Minibinder variants against Protein yippee-like

Target, Protein yippee-like: MGKEFQEYLNCSQIYACEVCKAHLTSQSQLISKTFSGRFGRAFLFKTVINSKLGNPEEKILLSGLYIVRDLFCKSCDLLIGWKYDKAYEESQKYKEGKFILERNQIIKLEWDT

Starting binder: GLKFSGNRATFVLPADEGALKRIPRIVAQARKALEELLSDFSPEERKRHVDNMAKRLEIALKIMVKNGISVTIIVEAVGNYVYIRLEN

Here is the predicted structure of the unmutated complex.
């Protein structure tokens, strides 16, 4: 079996998969820390790498009606959050195309420079 | 990624001739499930959330049925998250 290819972020502040430590996103992609996930805090990011998406699902959340897809770590299959494909309500449109990572499924890696 | 086991209520709405007439009953059943799953909210907040979610459900079901789309409605809690999932 061959190795899977991983992308690496060259940044001083990286969020990685809590289990396998694959790089997922960086501090510069962070939009908001004020979201809630299934089991605590969640963070909204502009982009996420080394991930794969599940099937689209229509969901009615407390904040509105959406189409979302579960988001998984590509390396270890950990469920790490979701992607907003569509937000039907105007006040929520800023979420479209953006990614939620659940705080408990990620770890922040910081390097001294 | 694992599916979580939790409190769940499931309703099926086939897009047949009587589907529009069944929507009020399905929404009423979903309200009951939501009230149970949101029991940790104050009564005022719970009513607001249930009313908002039920209104959104009613709108979504009407659109789907009018387009001939059968829908499975799942009201569930996973951890601290209460939501309605629509499958077709």
């Amino acid at each position: 079996m061959g190795k899977e290819f991983q992308e690496y972020l060259n940044c001083s502040q990286i969020y990685a998969c809590e289990v396998c430590k694959a790089h997922l996103t960086s501090q510069s992609q962070l939009i908001s820390k004020t979201f809630s996930g299934r089991f605590g805090r969640a963070f909204l990011f502009k982009t996420v790498i080394n991930s794969k998406l599940g099937n689209p699902e229509e969901k009615i959340l407390l904040s509105g009606l959406y189409i979302v897809r579960d988001l998984f770590c590509k390396s270890c299959d950990l469920l790490i959050g979701w992607k907003y494909d569509k937000a039907y309500e105007e006040s929520q449109k800023y979420k479209e195309g953006k990614f939620i990572l659940e705080r408990n499924q990620i770890i922040k890696l910081e390097w001294d420079t | 990624g694992l599916k979580f086991s939790g409190n769940r209520a499931t309703f099926v709405l086939p897009a047949d001739e009587g589907a529009l007439k069944r929507i009020p009953r399905i929404v009423a059943q979903a309200r009951k499930a939501l009230e149970e799953l949101l029991s940790d909210f104050s009564p005022e907040e719970r009513k607001r959330h249930v009313d908002n979610m039920a209104k959104r459900l009613e709108i979504a079901l009407k659109i789907m049925v009018k387009n001939g789309i059968s829908v499975t409605i799942i009201v569930e809690a996973v951890g601290n998250y209460v939501y309605i999932r629509l499958e077709n």

All structures and binding effects described here are computed predictions rather than laboratory measurements.

1. I63R replaces an isoleucine in the binder's helix 2 that has no lasting contact with the target. This variant is predicted to be a far stronger binder than the starting design and becomes the current lead. R63 forms a salt bridge with target E58 and rests against target Y88. The long, positively charged side chain probably reaches an acid that isoleucine can neither reach nor pair with.

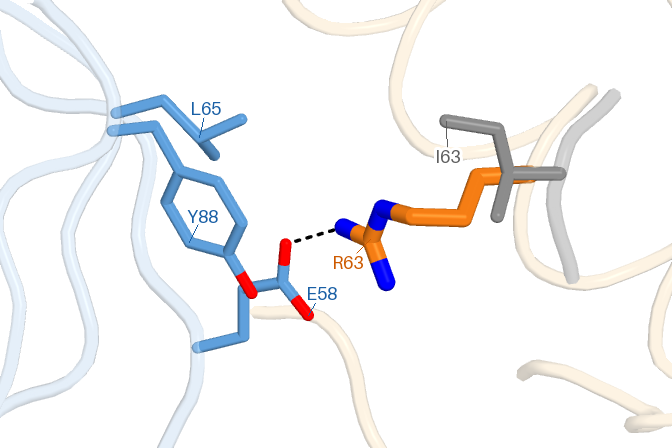
I63R beside target E58, L65 and Y88, with the old side chain gray, the new one orange and target residues blue. Only one of the repeated predictions is pictured each time, with dashes for its possible hydrogen bonds; the description keeps to bonds found in a majority of the models.

2. N80D changes a binder loop residue whose backbone hydrogen-bonds to target R38, while L86K changes a strand 4 residue that lies against target E58 and pairs with its backbone. The binder is now expected to bind less readily, so neither substitution is kept. D80 only grazes target G37, R38 and G40, and K86 makes no steady contact. The lost backbone pairing may be responsible, though the two effects cannot be separated.

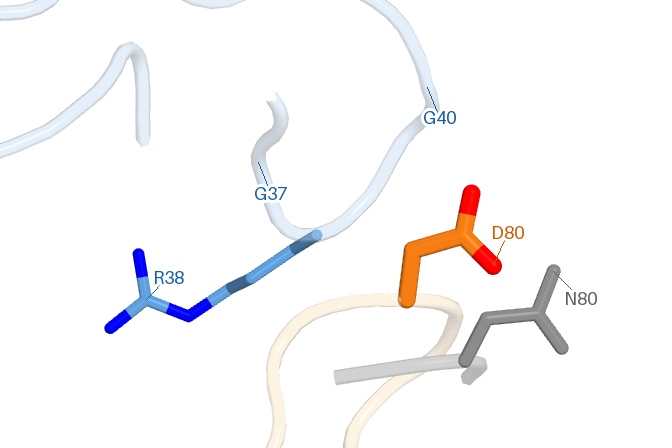
N80D with target G37, R38 and G40.

3. Consider R63S with I84V. Binder R63 engages target E58 and Y88, and I84 in strand 4 meets target I60 through both backbone pairing and packing. The pair severely hurts predicted binding and is dropped. No reliable pose emerges, so new contacts cannot be read. Losing the arginine is a plausible cause, although the shorter valine may contribute.

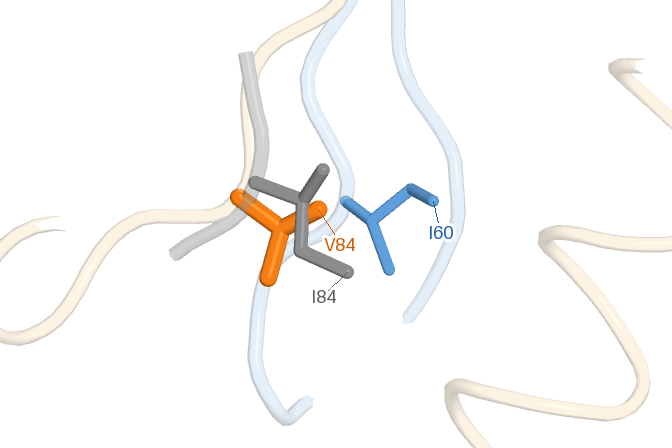
I84V laid onto the current lead's pose, with target I60.

4. Y81R replaces a strand 4 tyrosine that touches target G37, R38, L61 and W82. Computed affinity is essentially conserved, and the current lead stands. R81 keeps these neighbors apart from L61, suggesting that arginine's hydrocarbon stem can stand in for much of the ring.

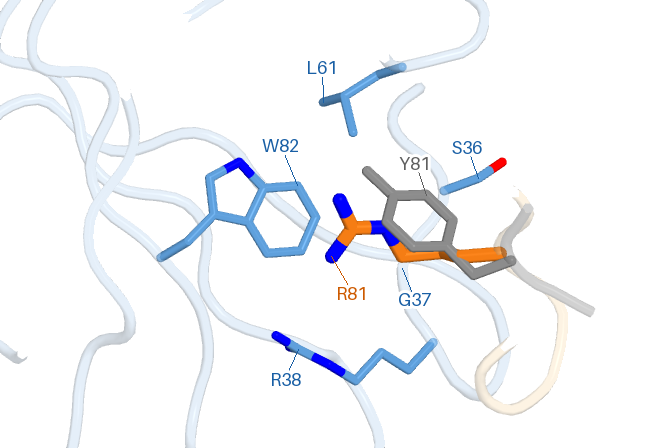
Y81R among target S36, G37, R38, L61 and W82.

5. L57F enlarges a helix 2 leucine that sits against target I60. The variant is predicted to bind far less tightly than the current lead and is set aside. F57 still meets I60, and binder M53 gains target L61, but binder N80 loses its backbone bond to target R38 and binder R85 leaves target K59. The ring may be too bulky here, shifting the binder enough to disturb distant contacts.

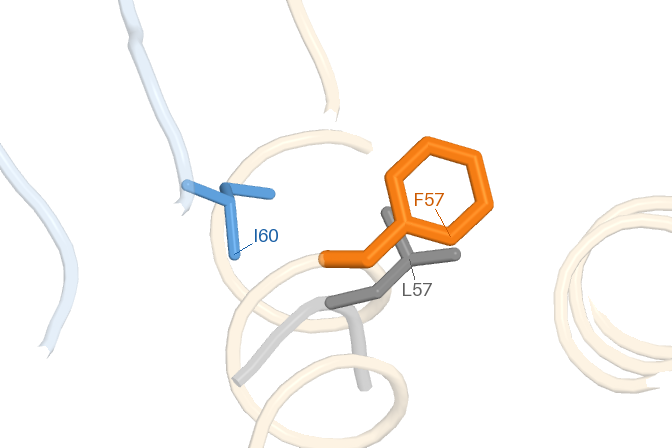
L57F next to target I60.

6. H49I alters a helix 2 histidine resting on target L62, and Y83M alters a strand 4 tyrosine spanning target K59 and L61. The variant is modelled as a weaker binder than the current lead and is not retained. I49 scarcely reaches L62, and M83 keeps only K59. Poorer coverage of the target's leucines is a likely cost, but neither substitution is tested alone.

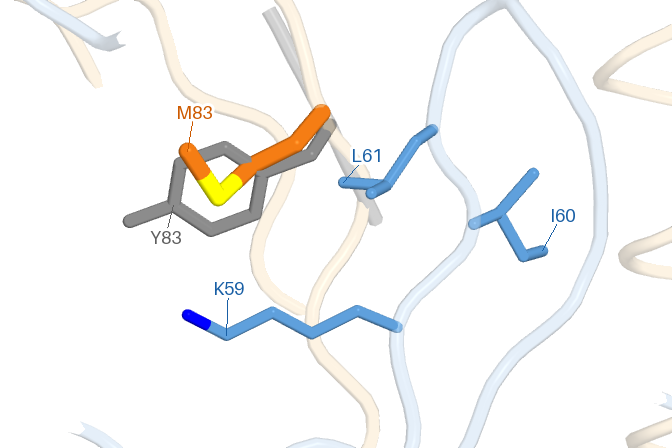
Y83M with target K59, I60 and L61.

7. M64Y replaces a helix 2 methionine touching target E58, and E87L replaces a strand 4 glutamate with no stable target partner. With both, the binder is predicted to bind more readily, making this the current lead. Y64 packs against E58 and hydrogen-bonds to it, while binder L87 and R85 settle against target E57. Binder N80 loses its bond to target R38, and binder Y81 leaves target L61. The gain could reflect the new hydrogen bond, the removal of a negative charge near E57, or both.

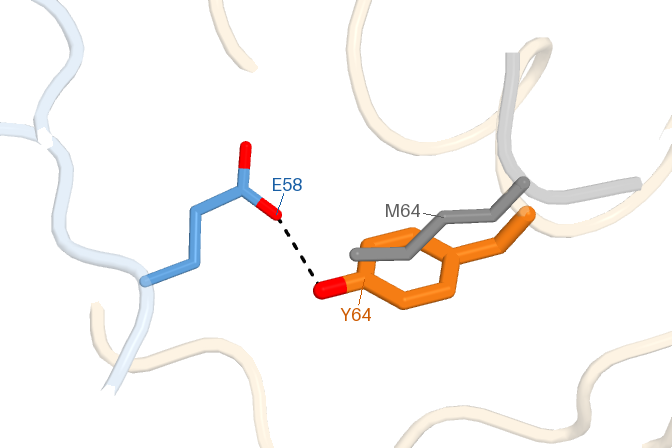
M64Y beside target E58.

8. Take R63Y together with V82N. Binder R63 pairs with target E58 and leans on Y88, whereas V82 in strand 4 only brushes target L62. The combination greatly harms predicted binding and is discarded. Y63 finds no steady partner, and N82 stays marginal. A neutral ring cannot replace the salt bridge, which probably matters, though a polar asparagine might also unsettle the strand.

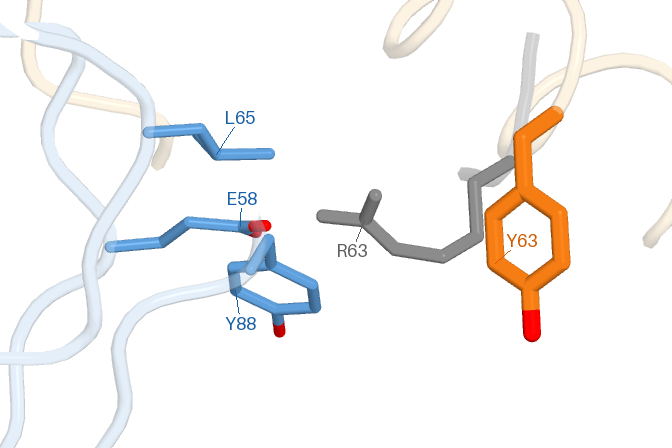
R63Y with target E58, L65 and Y88.

9. L57I swaps the helix 2 leucine against target I60 for its isomer. Predicted affinity is about the same, so the current lead keeps leucine. I57 also contacts I60. Taken with L57F, this suggests that the site accepts different branching more easily than extra bulk.

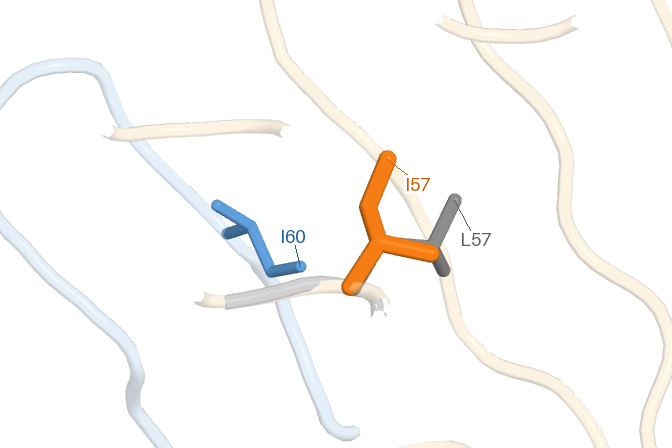
L57I next to target I60.

10. Y81G removes a strand 4 side chain that, in the current lead, lies along target S36, G37 and R38. The variant is expected to bind about as tightly and is not adopted. G81 hardly touches that loop, but binder N80 regains its backbone bond to target R38 and binder Y83 moves against R38. These adjustments may offset whatever the ring provides.

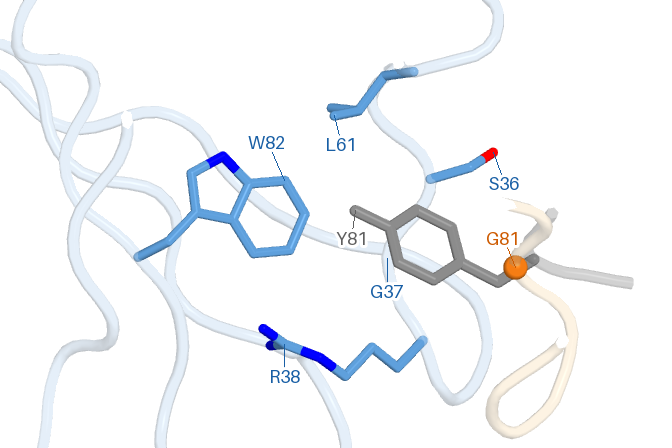
Y81G among target S36, G37, R38, L61 and W82.

11. V78I lengthens a strand 3 valine in contact with target R38. In computed binding, the variant is much like the current lead, which stays in place. I78 meets the same arginine, so the added carbon apparently finds little more to cover.

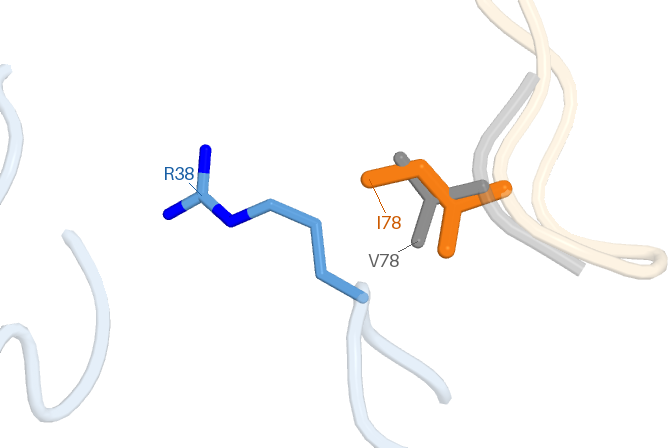
V78I beside target R38.

12. R63P replaces the helix 2 arginine that holds target E58 and Y88. The binder is now predicted to bind far less readily, and arginine stays. The variant has no dependable pose. Proline removes the charge and lacks the backbone NH that a helix needs, so it probably costs both the salt bridge and local structure.

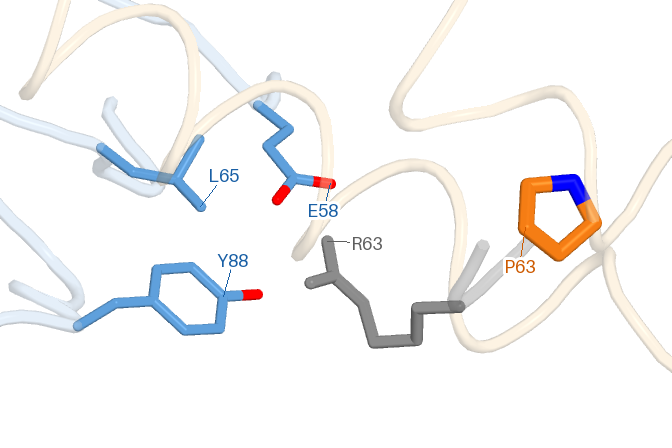
R63P laid onto the current lead's pose, with target E58, L65 and Y88.

13. Consider L57F with V82M, changing the helix 2 leucine on target I60 and the strand 4 valine that skims target L62. Together they sharply reduce predicted binding, and neither is carried forward. F57 remains on I60, M82 has no persistent contact, and binder R85 no longer packs against target E57. Since L57F alone is very costly in variant 5, crowding by the ring may be explanation enough.

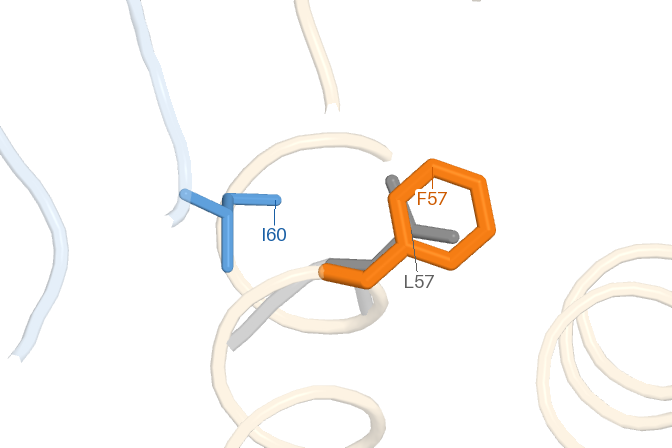
L57F with target I60.

14. A60R replaces a helix 2 alanine just within reach of target E58 and L65, and Y81F removes the hydroxyl from the tyrosine along target S36, G37 and R38. Modelled affinity is badly compromised, leaving the current lead unchanged. R60 salt-bridges to target E58, touches L65 and hydrogen-bonds to Y88, while binder R63 loses both E58 and Y88. F81 contacts target R38, L61 and W82. The arginines appear to compete for the same partners. The tolerance of position 81 also points toward A60R, although no variant isolates it.

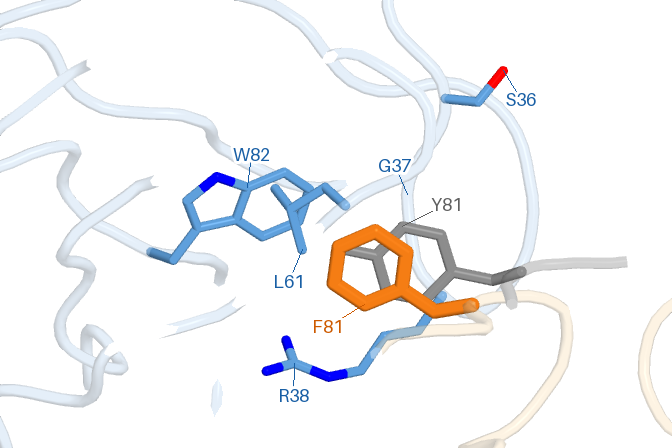
Y81F among target S36, G37, R38, L61 and W82.

15. R56N shortens a helix 2 arginine that lies against target I60 and G64, hydrogen-bonds to the backbone of L62 and S63, and salt-bridges to E89. The variant is predicted to bind about as tightly as the current lead, which keeps R56. N56 touches target I60 and L65, and binder N52 now bonds to the backbone of target L62. That replacement may compensate, and the E89 salt bridge seems dispensable.

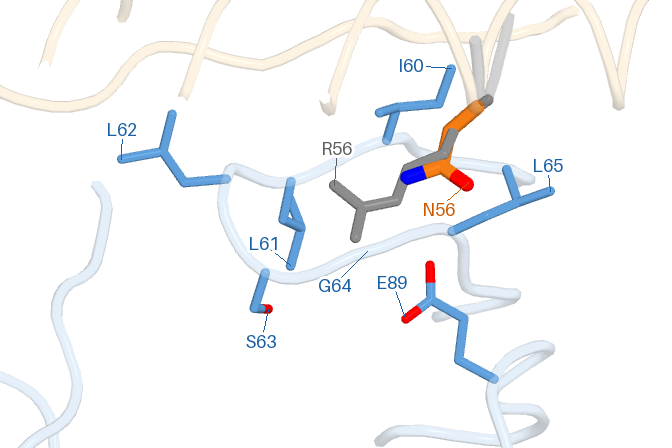
R56N with target I60 through L65 and E89.

16. Y81M puts methionine in place of the strand 4 tyrosine beside target S36, G37 and R38. The variant is a stronger predicted binder than the current lead and replaces it. M81 nestles against target G37, R38 and W82, binder N80 recovers its backbone bond to R38, and binder Y83 covers target K59 and L61. A flexible, uncharged chain may fit against W82 while letting its neighbors settle, an advantage that charged arginine and tiny glycine would not fully share.

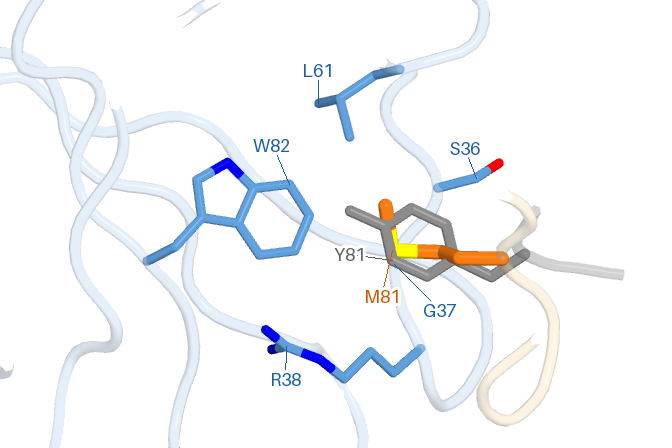
Y81M among target S36, G37, R38, L61 and W82.

Variant 16 is the best design overall. It carries I63R, M64Y, Y81M and E87L and is predicted to bind far more strongly than the starting binder.

Final binder: GLKFSGNRATFVLPADEGALKRIPRIVAQARKALEELLSDFSPEERKRHVDNMAKRLEIALKRYVKNGISVTIIVEAVGNMVYIRLLN

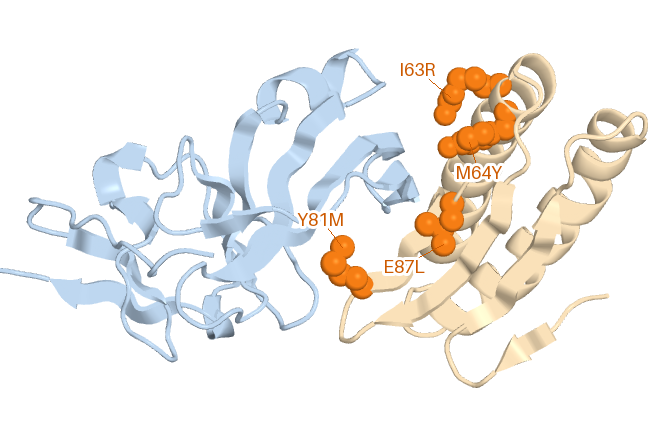
The final complex, with the target pale blue, the binder pale orange and side chains that differ from the start as orange spheres.

The predictions favor a binder that pairs strand 4 with the target's E57 to L61 strand, through backbone bonds from binder I84 and L86, and lays helix 2 alongside. The clearest preference is for arginine at binder position 63, facing target E58 and Y88. Binder Y64 and L87 are favored as a pair, offering a hydrogen bond to target E58 and an uncharged surface beside E57, which binder R85 salt-bridges.

Target I60 is best served by leucine or isoleucine at binder position 57, while binder H49, M53 and Y83 cover target L62 and L61. Methionine is preferred at binder position 81, though that site tolerates very different side chains. Binder position 56 also accepts asparagine, and 78 accepts isoleucine.

The predictions argue against phenylalanine at binder position 57 and against giving up R63. With less certainty, because these substitutions come in pairs, they also disfavor a competing arginine at 60, charges at 80 and 86, and reduced packing at 49 and 83.